The target is the RNA-binding protein YlxR (DUF448 family) from Paenibacillus.

Target sequence: MNYKCFIIVILILSFTTTGCGKNERAVMTGLIVKLGENSVLVVEQKENKPRAIYVSITNAKIIDEKKNFLNKDQLKLGMNVEVWVTDEIAESYPEQAMGTKLVIKTLENKSGSSISQEVAIGKALGYSKDEINNPYIRKAEFHVAIKQWHVEIGNFLDEAKIIVKKINSDTGEVIAR

Starting minibinder: NDDDDDYIDILGFRIRRRNRKHSYEYLLKMFREIDKDFSDDDEDLSDEEFERRFRRDYESGFRQ

All structures and outcomes below were computed, and none was measured in an experiment.

The first variant carried p.Phe31Ile, in the binder's first helix. The starting design, which served as the reference, had no reliable docking position, so Phe31 had no identifiable partner. Here the mutation lowered predicted binding. The variant could not be placed reliably either, so contacts offered no explanation, though isoleucine is smaller than phenylalanine and somewhat less comfortable in a helix.

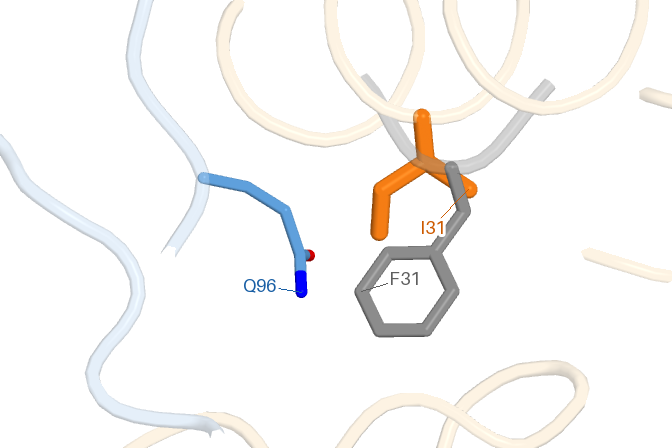
Close-up of p.Phe31Ile with target Gln96, showing the old side chain in gray, the new one in orange and the target's residues in blue. Dashes in these pictures mark polar contacts in a single prediction; the text goes by what most predictions agree on, which may be fewer bonds.

Next came p.Phe13Leu in the binder's second strand, p.Asp35Phe in its first helix and p.Ser60Ala in its second helix, all at positions without known contacts. According to the structural model, these left binding about the same. Docking remained uncertain, and the mutations were not kept.

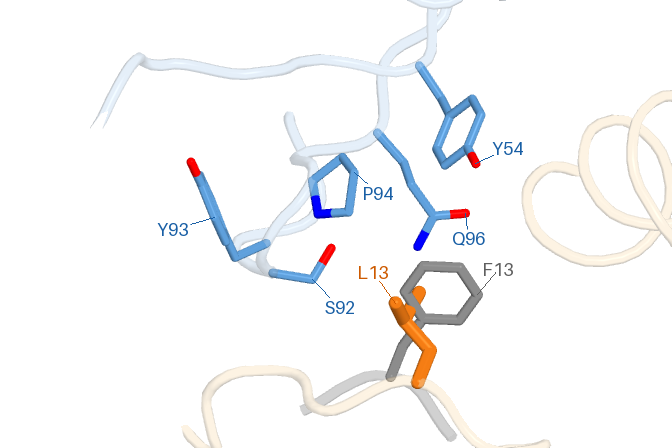
Close-up of p.Phe13Leu with target Tyr54, Ser92, Tyr93, Pro94 and Gln96.

The binder's first helix then received p.Phe31Glu, p.Ile34Lys and p.Asp37Glu, again with no established partners for the old residues. This variant was predicted to bind less tightly than the reference. No dependable binding mode emerged. Putting charges in place of two hydrophobic residues may have spoiled a nonpolar face of the helix.

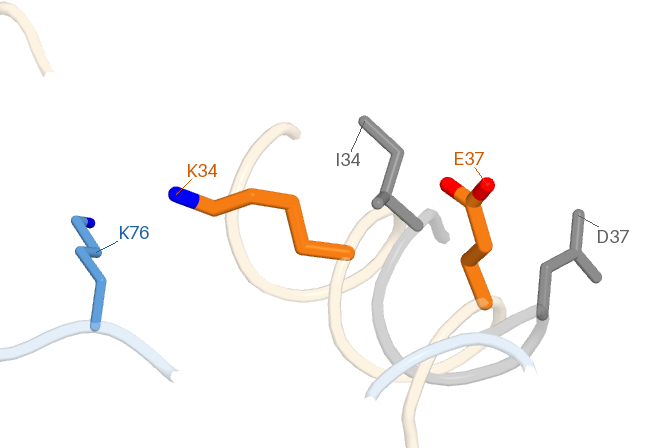
Close-up of p.Asp37Glu and p.Ile34Lys with target Lys76, the old binder superimposed on the new pose.

Another variant combined p.His22Arg in a binder loop with p.Met30Asn and p.Asp37Val in the first helix, whose contacts were still undefined. Here the mutations reduced modelled binding. The placement stayed unreliable, leaving the cause open, although asparagine and valine are both poorer helix formers than methionine.

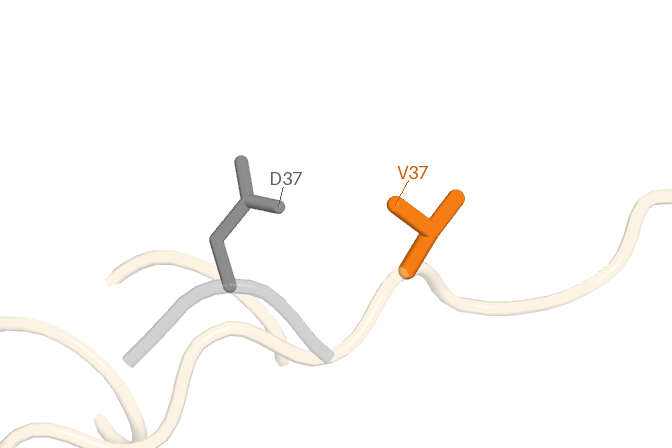
Close-up of p.Asp37Val, the old binder superimposed on the new pose, with no target residue near enough to draw.

The pair p.Tyr26Gly and p.Phe38Val replaced two aromatic residues of the binder's first helix, neither with an assignable partner. According to the model, binding decreased. The variant also lacked a convincing position on the target. Lost packing surface or a helix loosened by glycine could have been responsible.

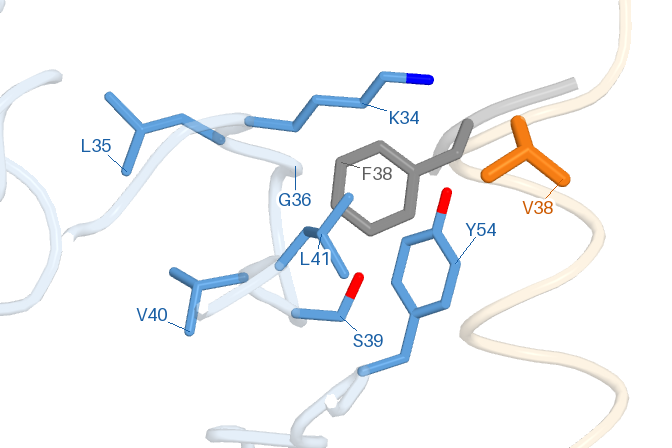
Close-up of p.Phe38Val with target Lys34, Leu35, Gly36, Ser39, Val40, Leu41 and Tyr54.

Still on the starting design, with its unresolved contacts, p.Phe13Ile changed the second strand and p.Glu33Asp the first helix. This variant was expected to bind more tightly, and it became the reference. It also docked in a defined way: binder Ile13 rested against target Ala90, while binder Asp33 lay against target Asn38 and Ser56 and hydrogen-bonded to Ser56 and Thr58. Beta-branched isoleucine suits a strand, and the shorter aspartate may have held its carboxylate at a good distance from those hydroxyl-bearing residues. Neither mutation was tried alone, so the credit could not be divided.

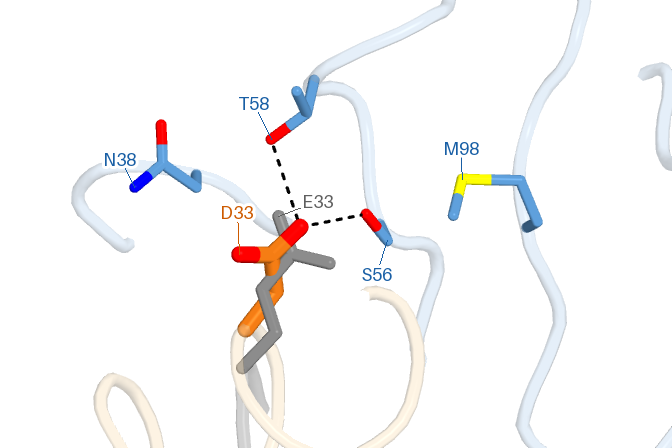
Close-up of p.Glu33Asp with target Asn38, Ser56, Thr58 and Met98.

The following variant carried p.Ile15Val, p.Lys29Ile and p.Asp40Pro. In the reference, the binder's strand residue Ile15 touched target Glu88 and Ala90, its helix residue Lys29 leaned on target Thr58 and Met98, and its loop residue Asp40 had no consistent partner. Here the mutations sharply lowered predicted binding. The defined docking was lost. Reshaping either contact residue or stiffening the loop with proline could have done this.

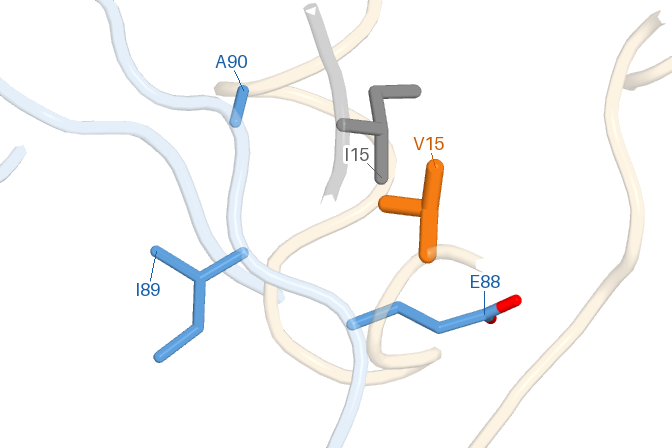
Close-up of p.Ile15Val with target Glu88, Ile89 and Ala90, the variant superimposed on the earlier design's pose.

Then came p.Asp2Gly, p.Leu27Pro and p.Phe38Asn. Binder Asp2 made no lasting contact, Leu27 in the first helix touched target Glu88, and Phe38 covered a patch formed by target Lys34, Leu35, Gly36, Ser39, Val40 and Tyr54. According to the structural model, binding fell steeply. The binder no longer settled in one place. Proline probably disrupted the helix, and a small polar asparagine was unlikely to replace the ring's broad packing, though these effects were not separated.

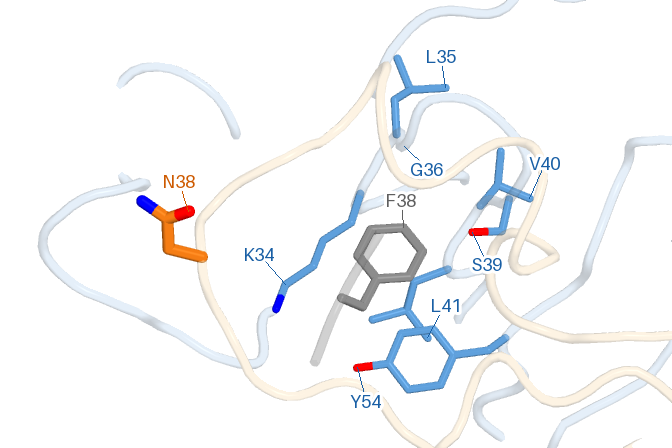
Close-up of p.Phe38Asn with target Lys34, Leu35, Gly36, Ser39, Val40, Leu41 and Tyr54, the variant superimposed on the earlier design's pose.

The mutations p.Leu27Arg, p.Lys29Glu and p.Asp33Tyr altered the helix residues that met target Glu88, target Thr58 and Met98, and target Asn38, Ser56 and Thr58, respectively. This variant was computed to bind far less tightly than the reference. No new contacts could be trusted. A bulky tyrosine would struggle to reproduce aspartate's short-range hydrogen bonds, and the charge reversal at binder position 29 may have contributed.

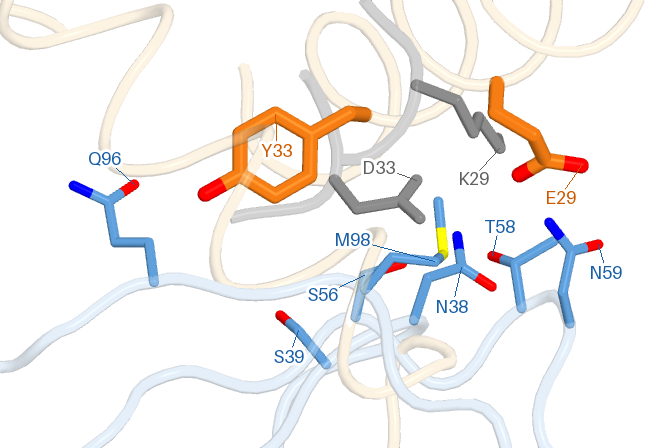
Close-up of p.Asp33Tyr and p.Lys29Glu with target residues including Asn38, Ser56, Thr58 and Met98, the variant superimposed on the earlier design's pose.

Next, p.Lys29Leu was paired with p.Asp37Glu. Binder Lys29 lay on target Thr58 and Met98. Binder Asp37 sat against target Gly36 and Glu37, close to the latter's like charge, and hydrogen-bonded to the backbone of target Glu37, Asn38 and Ser39 as well as to the Ser39 side chain. Here the pair greatly weakened modelled binding. Docking became uncertain again. Glutamate's extra carbon may have pushed the carboxylate out of that cradle of backbone groups, but the loss of lysine was also a candidate.

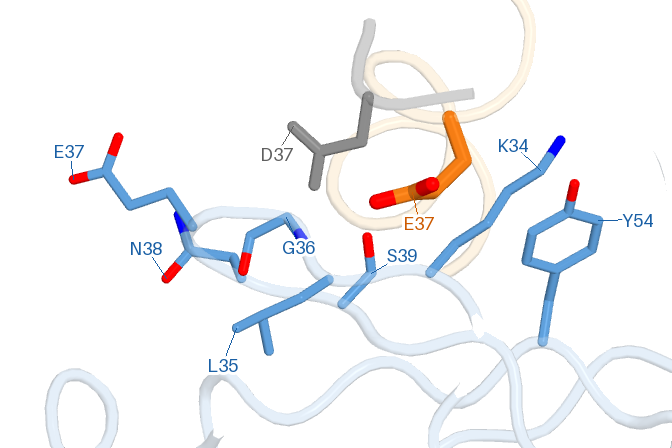
Close-up of p.Asp37Glu with target residues including Gly36, Glu37, Asn38 and Ser39.

The single mutation p.His22Phe changed a binder loop residue that touched target Thr86 and Glu88 and hydrogen-bonded to Glu88. According to the model, binding was essentially unaffected, and the reference stayed. Phe22, whose side chain cannot form that bond, made no persistent contact with the target. The histidine's interactions therefore appeared dispensable.

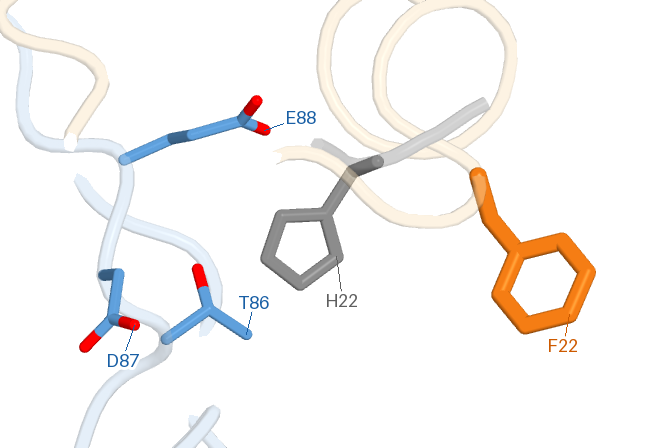
Close-up of p.His22Phe with target Thr86, Asp87 and Glu88.

Then p.Lys29Ile was tried alone, at the helix position facing target Thr58 and Met98. This variant was predicted to bind much less tightly than the reference. It had no reliable placement, so this mutation could by itself have accounted for the earlier drop that included it. Lys29 had formed no salt bridge with the target. Its value may have come from a long, flexible chain that could lie across the surface while keeping its charge in water, which isoleucine, leucine and glutamate would not reproduce.

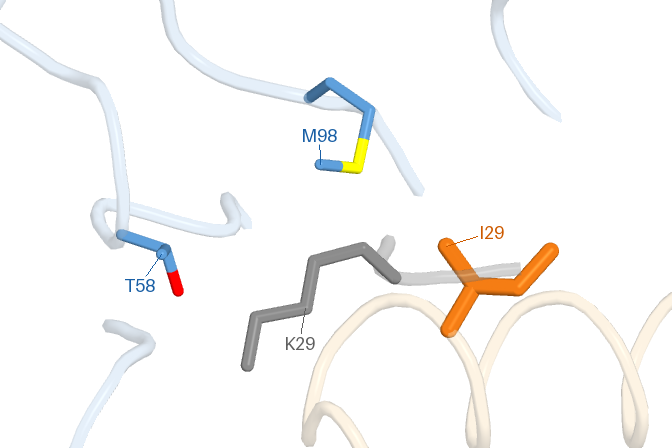
Close-up of p.Lys29Ile with target Thr58 and Met98.

Another variant joined p.Ile15Met, at the strand contact with target Glu88 and Ala90, to p.Lys29His, at the helix contact with target Thr58 and Met98. Here the mutations lowered expected binding. The docking was again unresolved. Histidine lacks lysine's reach, consistent with the other replacements there, and methionine gave up the beta branching that suits strands.

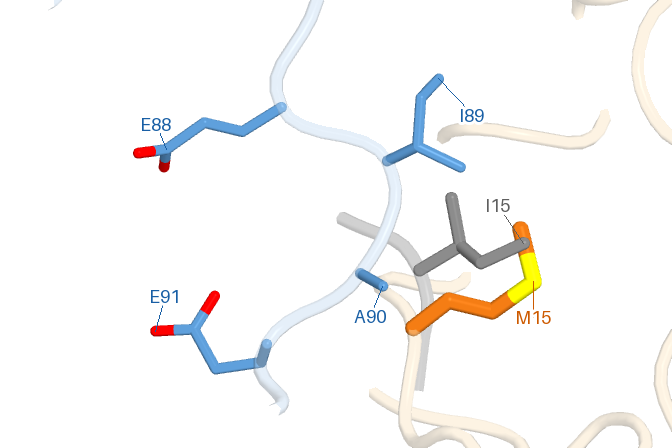
Close-up of p.Ile15Met with target Glu88, Ile89, Ala90 and Glu91.

The next set was p.Leu11Phe, p.Ile15Val and p.Tyr26Asn. Binder Leu11, in a loop, had no regular partner, Ile15 touched target Glu88 and Ala90, and Tyr26 in the first helix only grazed target Met98. According to the structural model, binding increased greatly, and this became the reference.

Phe11 still made no stable contact, Val15 kept only target Ala90, and Asn26 brushed target Thr86, Glu88 and Met98. Elsewhere, binder Ile13 reached target Ser92, binder Phe31 met target Ala90, and binder Ser23 hydrogen-bonded to target Glu88, while binder His22 lost its Thr86 contact and its bond to Glu88. Smaller side chains at 15 and 26 may have let the strand and helix seat more closely, though no single mutation could be credited. Valine at 15 was evidently acceptable with Lys29 in place.

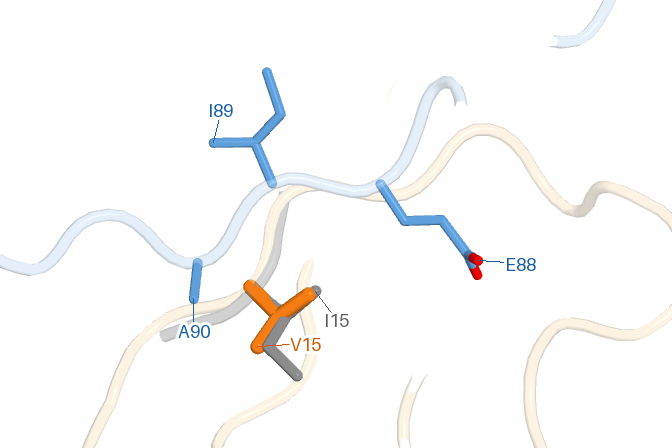
Close-up of p.Ile15Val with target Glu88, Ile89 and Ala90.

The mutation p.Arg17Val changed a residue in the binder's second strand that lay against target Glu88 without forming a salt bridge. This variant was predicted to bind more tightly than the reference and replaced it. Val17 kept the contact. Binder Asn26 now packed against target Thr86 and Glu88 and hydrogen-bonded to Glu88, while binder Ser23 lost its bond to that residue. Valine probably steadied the strand and may have left more room for Asn26.

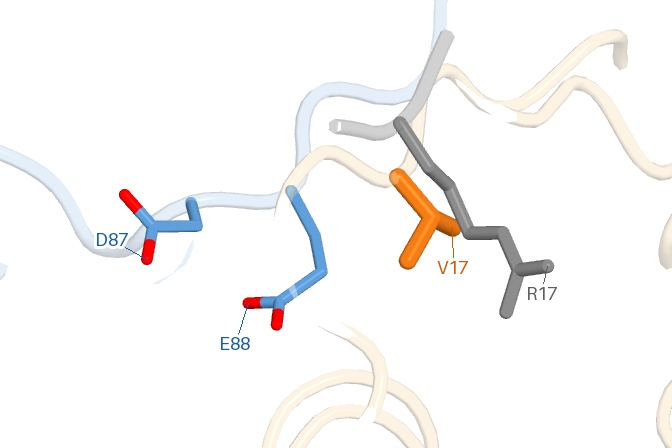
Close-up of p.Arg17Val with target Asp87 and Glu88.

That variant was the best overall, with a confidently modelled interface and far stronger predicted binding than the start. It carried p.Leu11Phe, p.Phe13Ile, p.Ile15Val, p.Arg17Val, p.Tyr26Asn and p.Glu33Asp.

Final sequence: NDDDDDYIDIFGIRVRVRNRKHSYENLLKMFRDIDKDFSDDDEDLSDEEFERRFRRDYESGFRQ

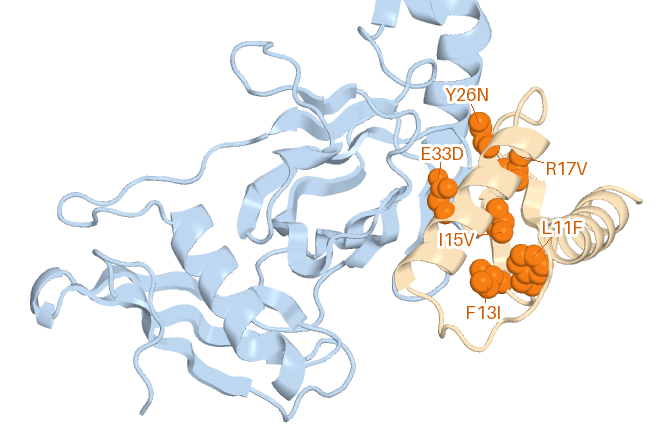
The whole final complex, with the target in pale blue, the binder in pale orange and the side chains that differ from the start as orange spheres.

For this target, the predictions favored a strand and a helix working together. The binder's strand paired with the target's edge, through backbone hydrogen bonds from binder Arg14, Arg16 and Arg18 to target Glu91, Ile89 and Asp87, respectively, plus a salt bridge from Arg14 to Glu91. Compact, beta-branched side chains were preferred at binder positions 13, 15 and 17, over target Ser92, Ala90 and Glu88.

On the helix, the favored arrangement had a small polar residue at 26 bonding to target Glu88, lysine at 29 against target Thr58 and Met98, and short aspartates at 33 and 37 for target Ser56 and Thr58 and the Glu37 to Ser39 backbone. Hydrophobic binder residues supplied the packing: Leu27 by target Glu88, Met30, Phe31 and Ile34 around target Gln96, and Phe38 on the patch containing target Leu35, Val40 and Tyr54.

The predictions argued most directly against isoleucine at binder position 29, and no other replacement of that lysine fared well. Isoleucine at 31 also scored poorly in the starting design. With less certainty, since the mutations came in groups, they discouraged larger side chains at 33 or 37, charged or small residues on the hydrophobic face, and proline or glycine within the helix.